# Editing a minibinder against a Pedobacter DUF4369 protein

The target is a DUF4369 domain-containing protein from Pedobacter.

Target sequence: MKHFIYLFLLCISSFTSLAQSIKFTIQGSLKDTKKAKFAYLTTLSHQVPISSDKLLMVTPIKDGKFNFRGTFELDNNTYQHAAVFIEERGNISKEELISKFGQLILITDREKNFKHIILEDIDLVIAEPDQMKTSRIASGGKQTRILYEWFAALRSKNGKLLDFVRKFPDAQMSLDAVAEASSGISPLNQDKLEAAFGSPKELYTLLSERLKKSEKGMALRKKIYHIK

Starting binder, 79 residues: MTLEELRKLLGEEQFRRILARFPHAILAIASAGSPPFGPPAKPLTEEEREAEREEVREIIVELIEEFGPPEVYEALRRR

In silico complex, binder last:
Amino acid sequence: MKHFIYLFLLCISSFTSLAQSIKFTIQGSLKDTKKAKFAYLTTLSHQVPISSDKLLMVTPIKDGKFNFRGTFELDNNTYQHAAVFIEERGNISKEELISKFGQLILITDREKNFKHIILEDIDLVIAEPDQMKTSRIASGGKQTRILYEWFAALRSKNGKLLDFVRKFPDAQMSLDAVAEASSGISPLNQDKLEAAFGSPKELYTLLSERLKKSEKGMALRKKIYHIK
Amino acid sequence: MTLEELRKLLGEEQFRRILARFPHAILAIASAGSPPFGPPAKPLTEEEREAEREEVREIIVELIEEFGPPEVYEALRRR
């Protein structure tokens, strides 16, 4: 009797491992609407390589306002990178964006500026639609705040990545920050990288026990400590 | 070395594969001049925007040269 109960509970647990989704409401406002006809929300603009399963939404800007509402299905992640941009055209396709991302649009300062965010509830204030990077988050954006602290730590170097992980030891982004920092190390650059960001072992030890015991955390540990 | 020179040296396919190893570090550099919180930012002039673009390109090249995979270092040594 008890063995059937445990086996049944294990089966139920297996079925609860389905993909999760996030709900989002992104609201934007801007004063200068001269060429600001349409707002776009995409998950295509922040990743290389680009998957065809990514989100692209468009909405007309009315009275200097726009909104995006929906759900996004997460694969094996707990957060999703996204970007907002403003255009005169309402018919920009995924294929057109994929072609532009093949030219490293986000990295090489293409003429079109994107506001990089995490897909979540955000109120966005846009001063200049062609300078989207200067846009501000008026409210919401909990994960986006953590993301920009990660960006600041990466740019600052000088041990700031250690401070970031110490500040957010239980944030999924901290686990991803340790994973990315670990992946860039080679014998030729090891000393410089560890001086700038800390060693992979130093970074990993700052993560919470919950993250260390997660599937991704255990896989990262094996990589950092060369366990196979 | 410039970002365009590095792309030509490595070829487009290898260049993209190397950048794909550091997606967040690259995005962090490209976004670093645009904090989303705090006091309102003054809009940049076109000259300031071009200077920022050039600075970002230089930092990306520096990161790839310093923190990239061994094939980047070997390509640079052959020059």
């Amino acid at each position: 009797m008890k063995h059937f109960i445990y086996l049944f509970l294990l089966c139920i647990s297996s079925f609860t491992s389905l993909a999760q989704s996030i709900k989002f409401t992104i609201q934007g406002s801007l004063k200068d609407t001269k060429k600001a006809k349409f707002a776009y929300l995409t998950t295509l603009s922040h990743q290389v390589p680009i998957s065809s399963d990514k989100l692209l939404m468009v909405t007309p800007i009315k009275d200097g306002k726009f909104n995006f509402r929906g759900t996004f299905e997460l694969d094996n992640n707990t957060y999703q990178h996204a970007a907002v941009f403003i255009e005169e055209r309402g018919n920009i396709s995924k294929e057109e964006l994929i072609s532009k991302f093949g030219q490293l649009i986000l990295i090489t300062d293409r003429e079109k500026n994107f506001k990089h965010i995490i897909l979540e509830d955000i109120d966005l204030v846009i001063a200049e639609p062609d300078q989207m990077k200067t846009s501000r988050i008026a409210s919401g954006g909990k994960q986006t705040r953590i993301l920009y602290e990660w960006f600041a730590a990466l740019r600052s170097k000088n041990g700031k990545l250690l401070d970031f992980v110490r500040k957010f030891p239980d944030a999924q982004m901290s686990l991803d920050a340790v994973a990315e920092a670990s992946s860039g190390i080679s014998p030729l650059n090891q000393d410089k990288l560890e001086a700038a960001f800390g060693s992979p072992k130093e970074l990993y030890t700052l993560l919470s026990e919950r993250l260390k015991k997660s599937e991704k955390g255990m896989a990262l540990r094996k990589k950092i400590y060369h366990i196979k | 070395m410039t970002l365009e020179e590095l792309r030509k040296l490595l070829g487009e396919e290898q260049f993209r594969r190397i950048l794909a190893r550091f997606p967040h570090a690259i995005l962090a550099i490209a976004s670093a001049g645009s904090p989303p919180f705090g006091p309102p930012a003054k809009p940049l002039t076109e000259e300031e925007r071009e200077a920022e673009r050039e600075e970002v390109r230089e930092i990306i090249v520096e990161l790839i040269e310093e923190f990239g995979p061994p094939e980047v270092y070997e390509a640079l040594r052959r020059r």

Every structure and binding outcome here comes from computation rather than experiment.

## Round 1: F37Y and E66R

With F37Y and E66R in place, the binder is predicted to roughly match the starting design, which remains the working design. In the binder's loop, Y37 keeps the backbone hydrogen bond to target R136 and the packing on R145, but leaves I137. In helix 3, R66 loses the backbone bond to target N189 and only grazes N189 and F197.

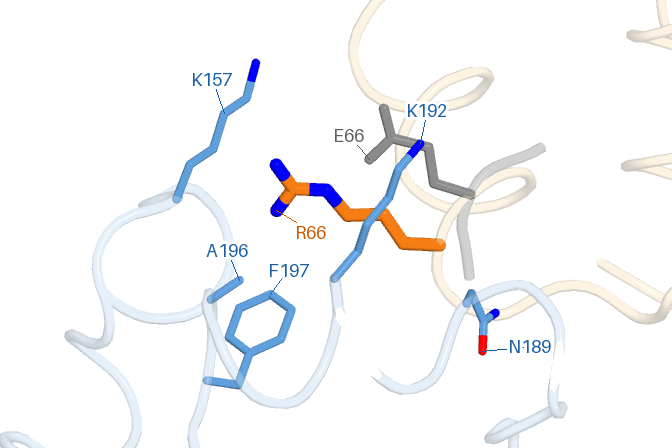
E66R near target N189, K192 and F197, with the old side chain gray, the new one orange and target residues blue. Each close-up shows one of several predicted models, with close polar atoms joined by dashes; the discussion ignores those that don't recur across predictions.

## Round 2: E55D and V56P

For E55D and V56P, predicted binding is about unchanged, and neither is kept. Both sit in helix 3, where E55 forms a salt bridge with target R155 and V56 brushes target I107. Aspartate shortens the reach and proline tends to disrupt helices, but the variant cannot be placed reliably, so its contacts cannot explain the tie.

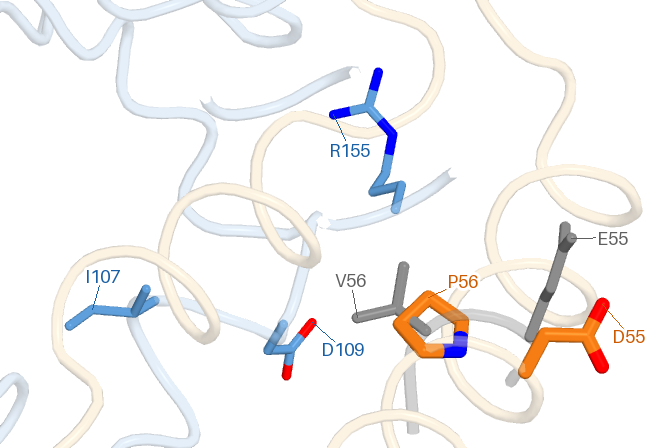
E55D and V56P with target I107, D109 and R155.

## Round 3: R16L and I26Q

The binder with R16L and I26Q is predicted to underperform the working design. In helix 2, R16 hydrogen-bonds to the backbone of target G102, and I26 packs on target I107. Leucine's side chain cannot donate that bond, and glutamine makes a greasy contact polar. Either could hurt, though the new pose is too uncertain to tell.

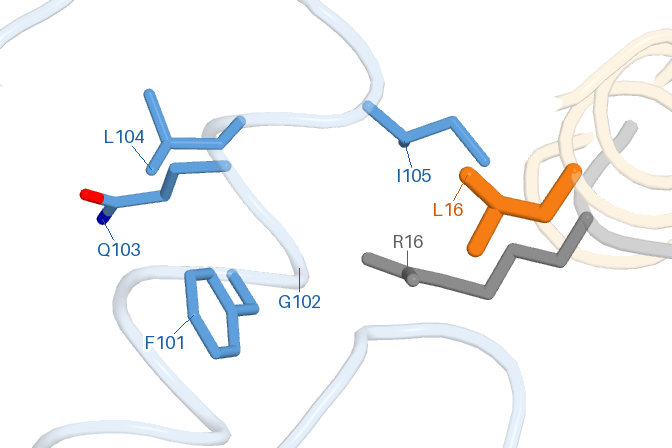
R16L beside target residues F101 to I105.

## Round 4: S34L and G38W

When S34L and G38W are introduced, predicted binding weakens. In the binder's loop, S34 lies against target K133 and G38 just reaches target R136. Bulky replacements may crowd the loop or restrict its backbone, but there is no trustworthy pose to check this against.

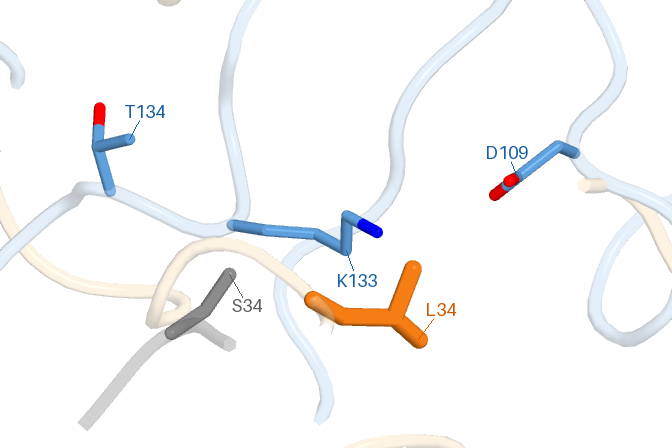
S34L, laid onto the earlier design's pose, near target D109, K133 and T134.

## Round 5: P36A and F67D

The binder is altered by P36A and F67D, and its predicted grip loosens. Loop residue P36 packs on target I137 and Y148 and shares a backbone hydrogen bond with I137. In helix 3, F67 rests on target L193 and F197. The variant's placement is unresolved, but trimming one ring and putting a charge in place of the other plausibly costs hydrophobic packing.

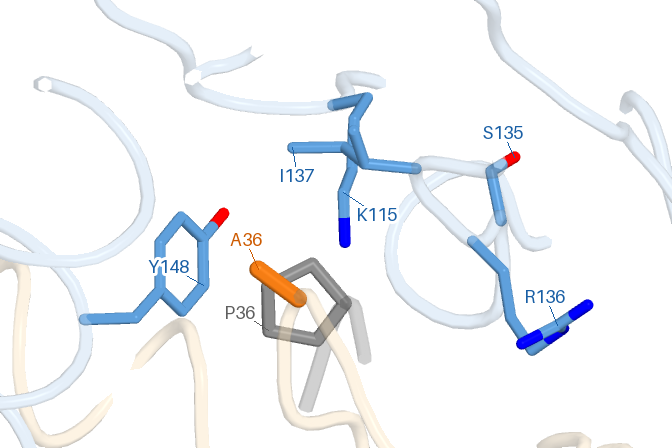
P36A with target R136, I137 and Y148.

## Round 6: P23R and S31E

With P23R and S31E in helix 2, the binder is predicted to outbind the working design by a wide margin, and takes its place. S31 packs on target F151; E31 keeps that contact, adds packing on target Y148 and hydrogen-bonds to it. Glutamate seems well suited, with methylenes to lay against the rings and a carboxylate for the tyrosine hydroxyl.

R23 only skims target Q47 and E180, much as P23 skims E180, though removing a proline could also relax the helix. The edits arrive together, so neither can claim the gain alone. It comes despite the loss of binder E55's salt bridge to target R155.

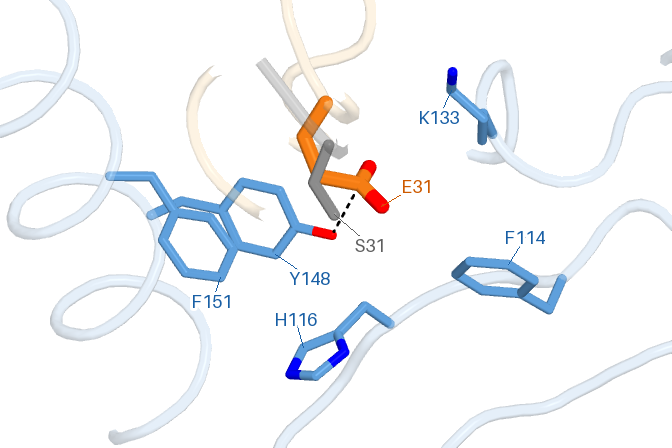
S31E with target H116, Y148 and F151.

## Round 7: F37A and P39A

For F37A and P39A, predicted binding falls far below that of the working design. F37 packs on target I137 and R145, while P39 has only a glancing contact with target R136. Losing the phenyl ring is the obvious suspect, but the proline may help shape the loop, and the variant gives no dependable pose.

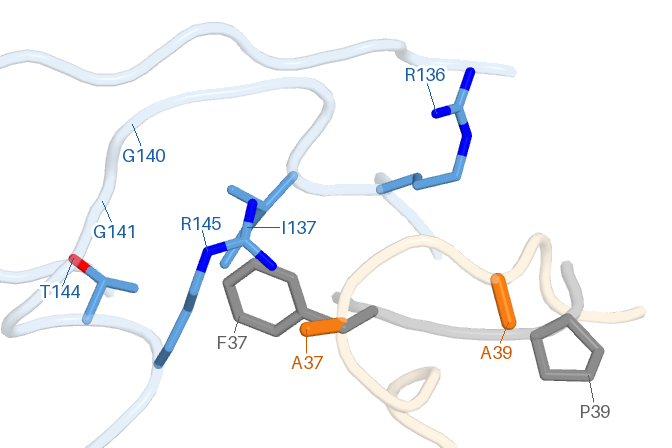
F37A and P39A with target R136, I137 and R145.

## Round 8: R16E and H24N

The binder with R16E and H24N, both in helix 2, is predicted to underperform the working design. H24 hydrogen-bonds to target H81 and E180 and packs on both, as well as on W150. N24 retains only the W150 packing, suggesting that the smaller amide cannot span this site as the imidazole does. E16 also largely withdraws from target V48, where R16 now packs, and may share the blame.

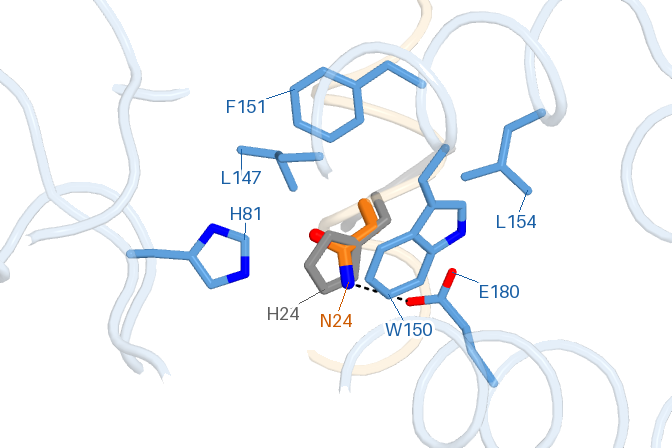
H24N with target H81, W150 and E180.

## Round 9: P39D and Y73F

When P39D and Y73F are introduced, predicted binding weakens. D39 stays at the fringe of target R136, forming no salt bridge, and F73 in helix 4 packs on target L188 as the tyrosine does. These nearly unchanged contacts do not explain the decline.

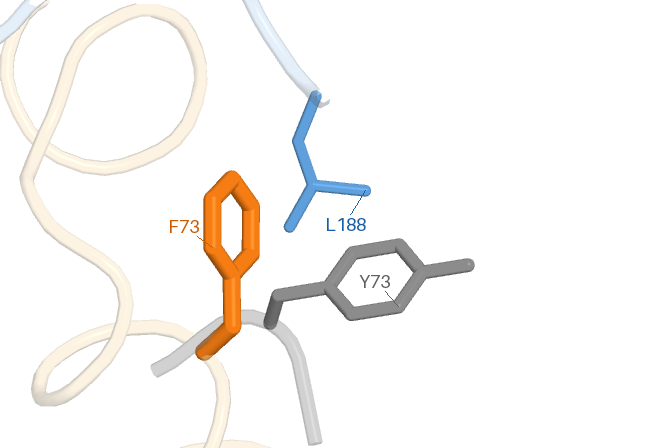
Y73F beside target L188.

## Round 10: A30L and Y73R

The binder is altered by A30L and Y73R, and its predicted grip tightens greatly, making this the working design. In helix 2, A30's backbone bond to target K133 goes, and L30 merely brushes target E111. Binder position 73 moves from target L188 to N189.

The more telling changes are nearby: binder F22 now packs on target L188 and L193, and binder R21 hydrogen-bonds to the backbone of target E180. Perhaps removing the tyrosine frees L188 for F22, although leucine's contribution cannot be separated out.

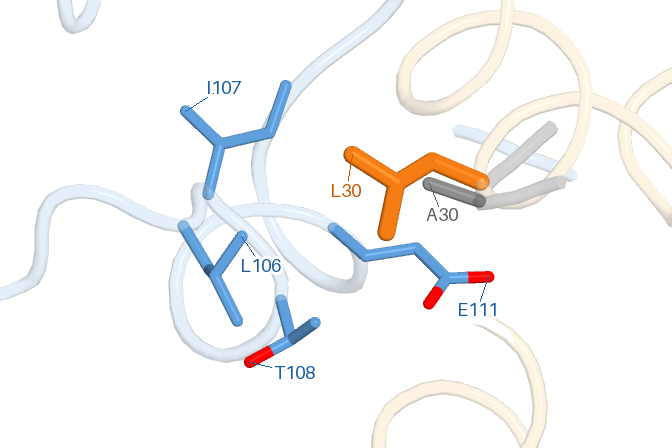
A30L with target L106, I107, T108 and E111.

## Round 11: R17E and F37Y

With R17E and F37Y in place, the binder is predicted to fall far short of the working design. Y37 keeps the packing on target I137 and R145 and adds hydrogen bonds to R145 and the backbone of G140 and G141. In helix 2, E17 loses arginine's faint contact with target I185. Elsewhere, binder F22 leaves target L188, and binder F67 loses its backbone bond to target N189.

Since F37Y is part of a neutral pair in round 1, suspicion leans toward the charge reversal, though the surrounding design differs. Extra hydrogen bonds do not guarantee a better prediction.

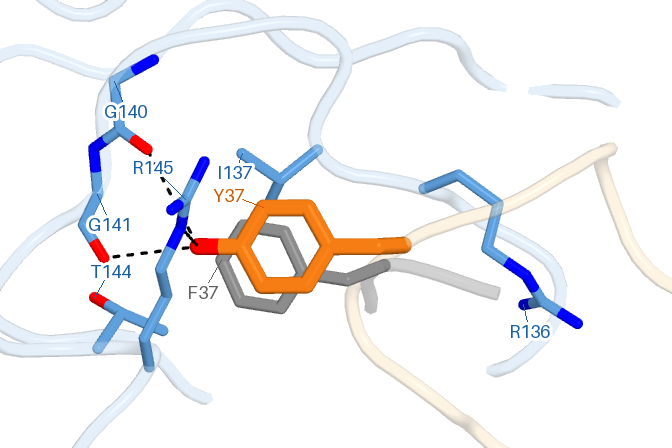
F37Y with target I137, G140, G141 and R145.

## Round 12: L3M and F15D

For L3M and F15D, predicted binding is much weaker, and the pose shifts. In helix 1, M3 trades a marginal contact with target L106 for packing on L104, I105 and T108. In helix 2, F15 packs on target I105, whereas D15 lies against Q103 and L104 and bonds to the L104 backbone. A carboxylate probably suits this hydrophobic stretch poorly. The shift also takes binder F22 off target L188 and L193.

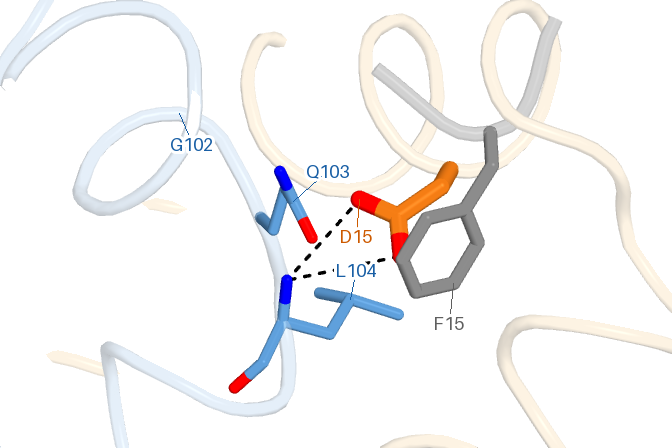
F15D near target G102, Q103 and L104, with the old binder laid onto the new pose.

## Round 13: G38D and F67K

The binder with G38D and F67K is predicted to underperform the working design badly, again in a shifted pose. D38 turns a passing contact with target R136 into a salt bridge. However, F67 by now nestles among target K157, K192, L193, A196 and F197, and K67 abandons that patch for I185 and S186. Binder F22 loses its leucine partners too. As in round 5, a charge at position 67 accompanies a loss, suggesting that the patch prefers a hydrophobic ring.

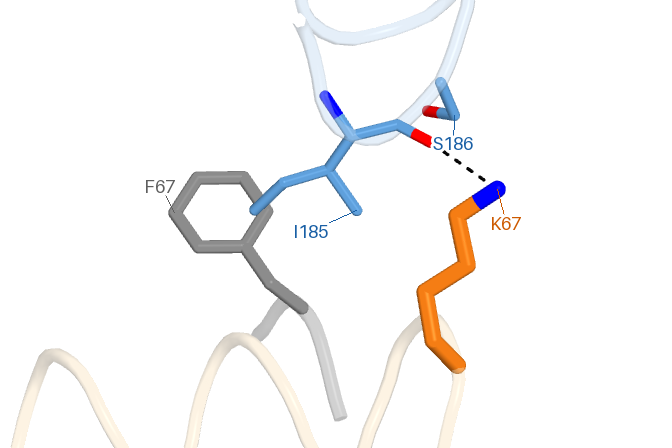
F67K near target I185 and S186, with the old binder laid onto the new pose.

## Round 14: L19I and R73Y

When L19I and R73Y are introduced, predicted binding drops sharply. In helix 2, L19 packs on target I105 and L106, while the β-branched I19 moves to L104. The restored Y73 loses the contact with target N189 and finds no stable partner. Binder F22 leaves target L188 and L193, but because Y73 does not reclaim L188, simple competition for that leucine cannot be the whole story.

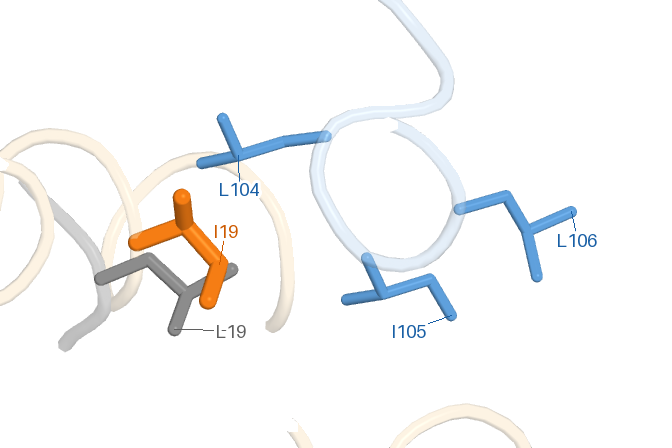
L19I with target L104, I105 and L106.

## Round 15: P36A and R49L

The binder is altered by P36A and R49L, and its predicted grip loosens considerably. A36 keeps the backbone bond to target I137 and the contact with Y148, but no longer packs on I137. In helix 3, L49 still rests on target Q131 but lacks arginine's hydrogen bond to the D130 backbone. Either loss could matter, and binder F22 again slips off target L188 and L193.

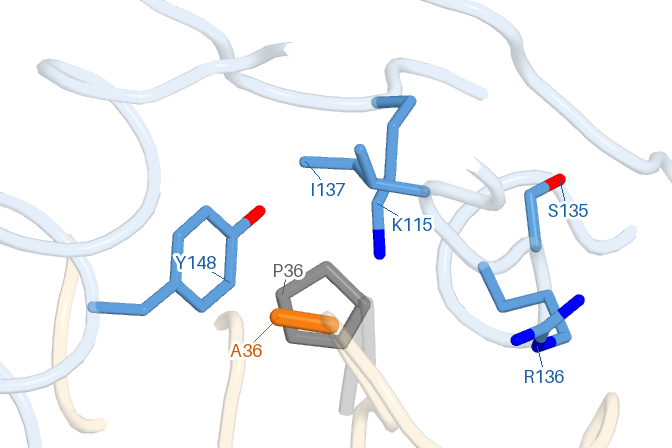
P36A beside target I137 and Y148.

## What this target wants from a binder

The best design is the one from round 10, carrying P23R, A30L, S31E and Y73R. It is predicted to bind far better than the start, and its interface is modelled with confidence.

Final binder: MTLEELRKLLGEEQFRRILARFRHAILAILEAGSPPFGPPAKPLTEEEREAEREEVREIIVELIEEFGPPEVREALRRR

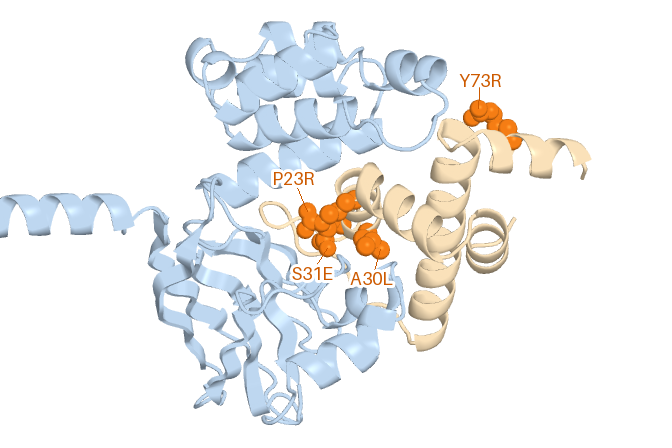
The final complex, with the target pale blue, the binder pale orange and the side chains that differ from the start as orange spheres.

Because every edit comes paired, these preferences are inferences. The predictions favor hydrophobic side chains in three places: binder F15, L19 and I26 on target I105 and L106; binder F22 and F67 on the patch around target L188, L193 and F197; and binder P36 and F37 around target I137.

Among polar residues, they favor binder E31 against target Y148 and F151, H24 against target W150 and E180, and R49 reaching the target's D130 backbone. Binder R23, L30 and R73 belong to the improving pairs, though their own contacts are modest.

The predictions disfavor variants with a charge at binder position 15 or 67, alanine in place of the rings at 36 and 37, or added bulk at 34 and 38. They also argue against disturbing binder F22, which loses target L188 in every variant after round 10, whatever new hydrogen bond or salt bridge forms elsewhere.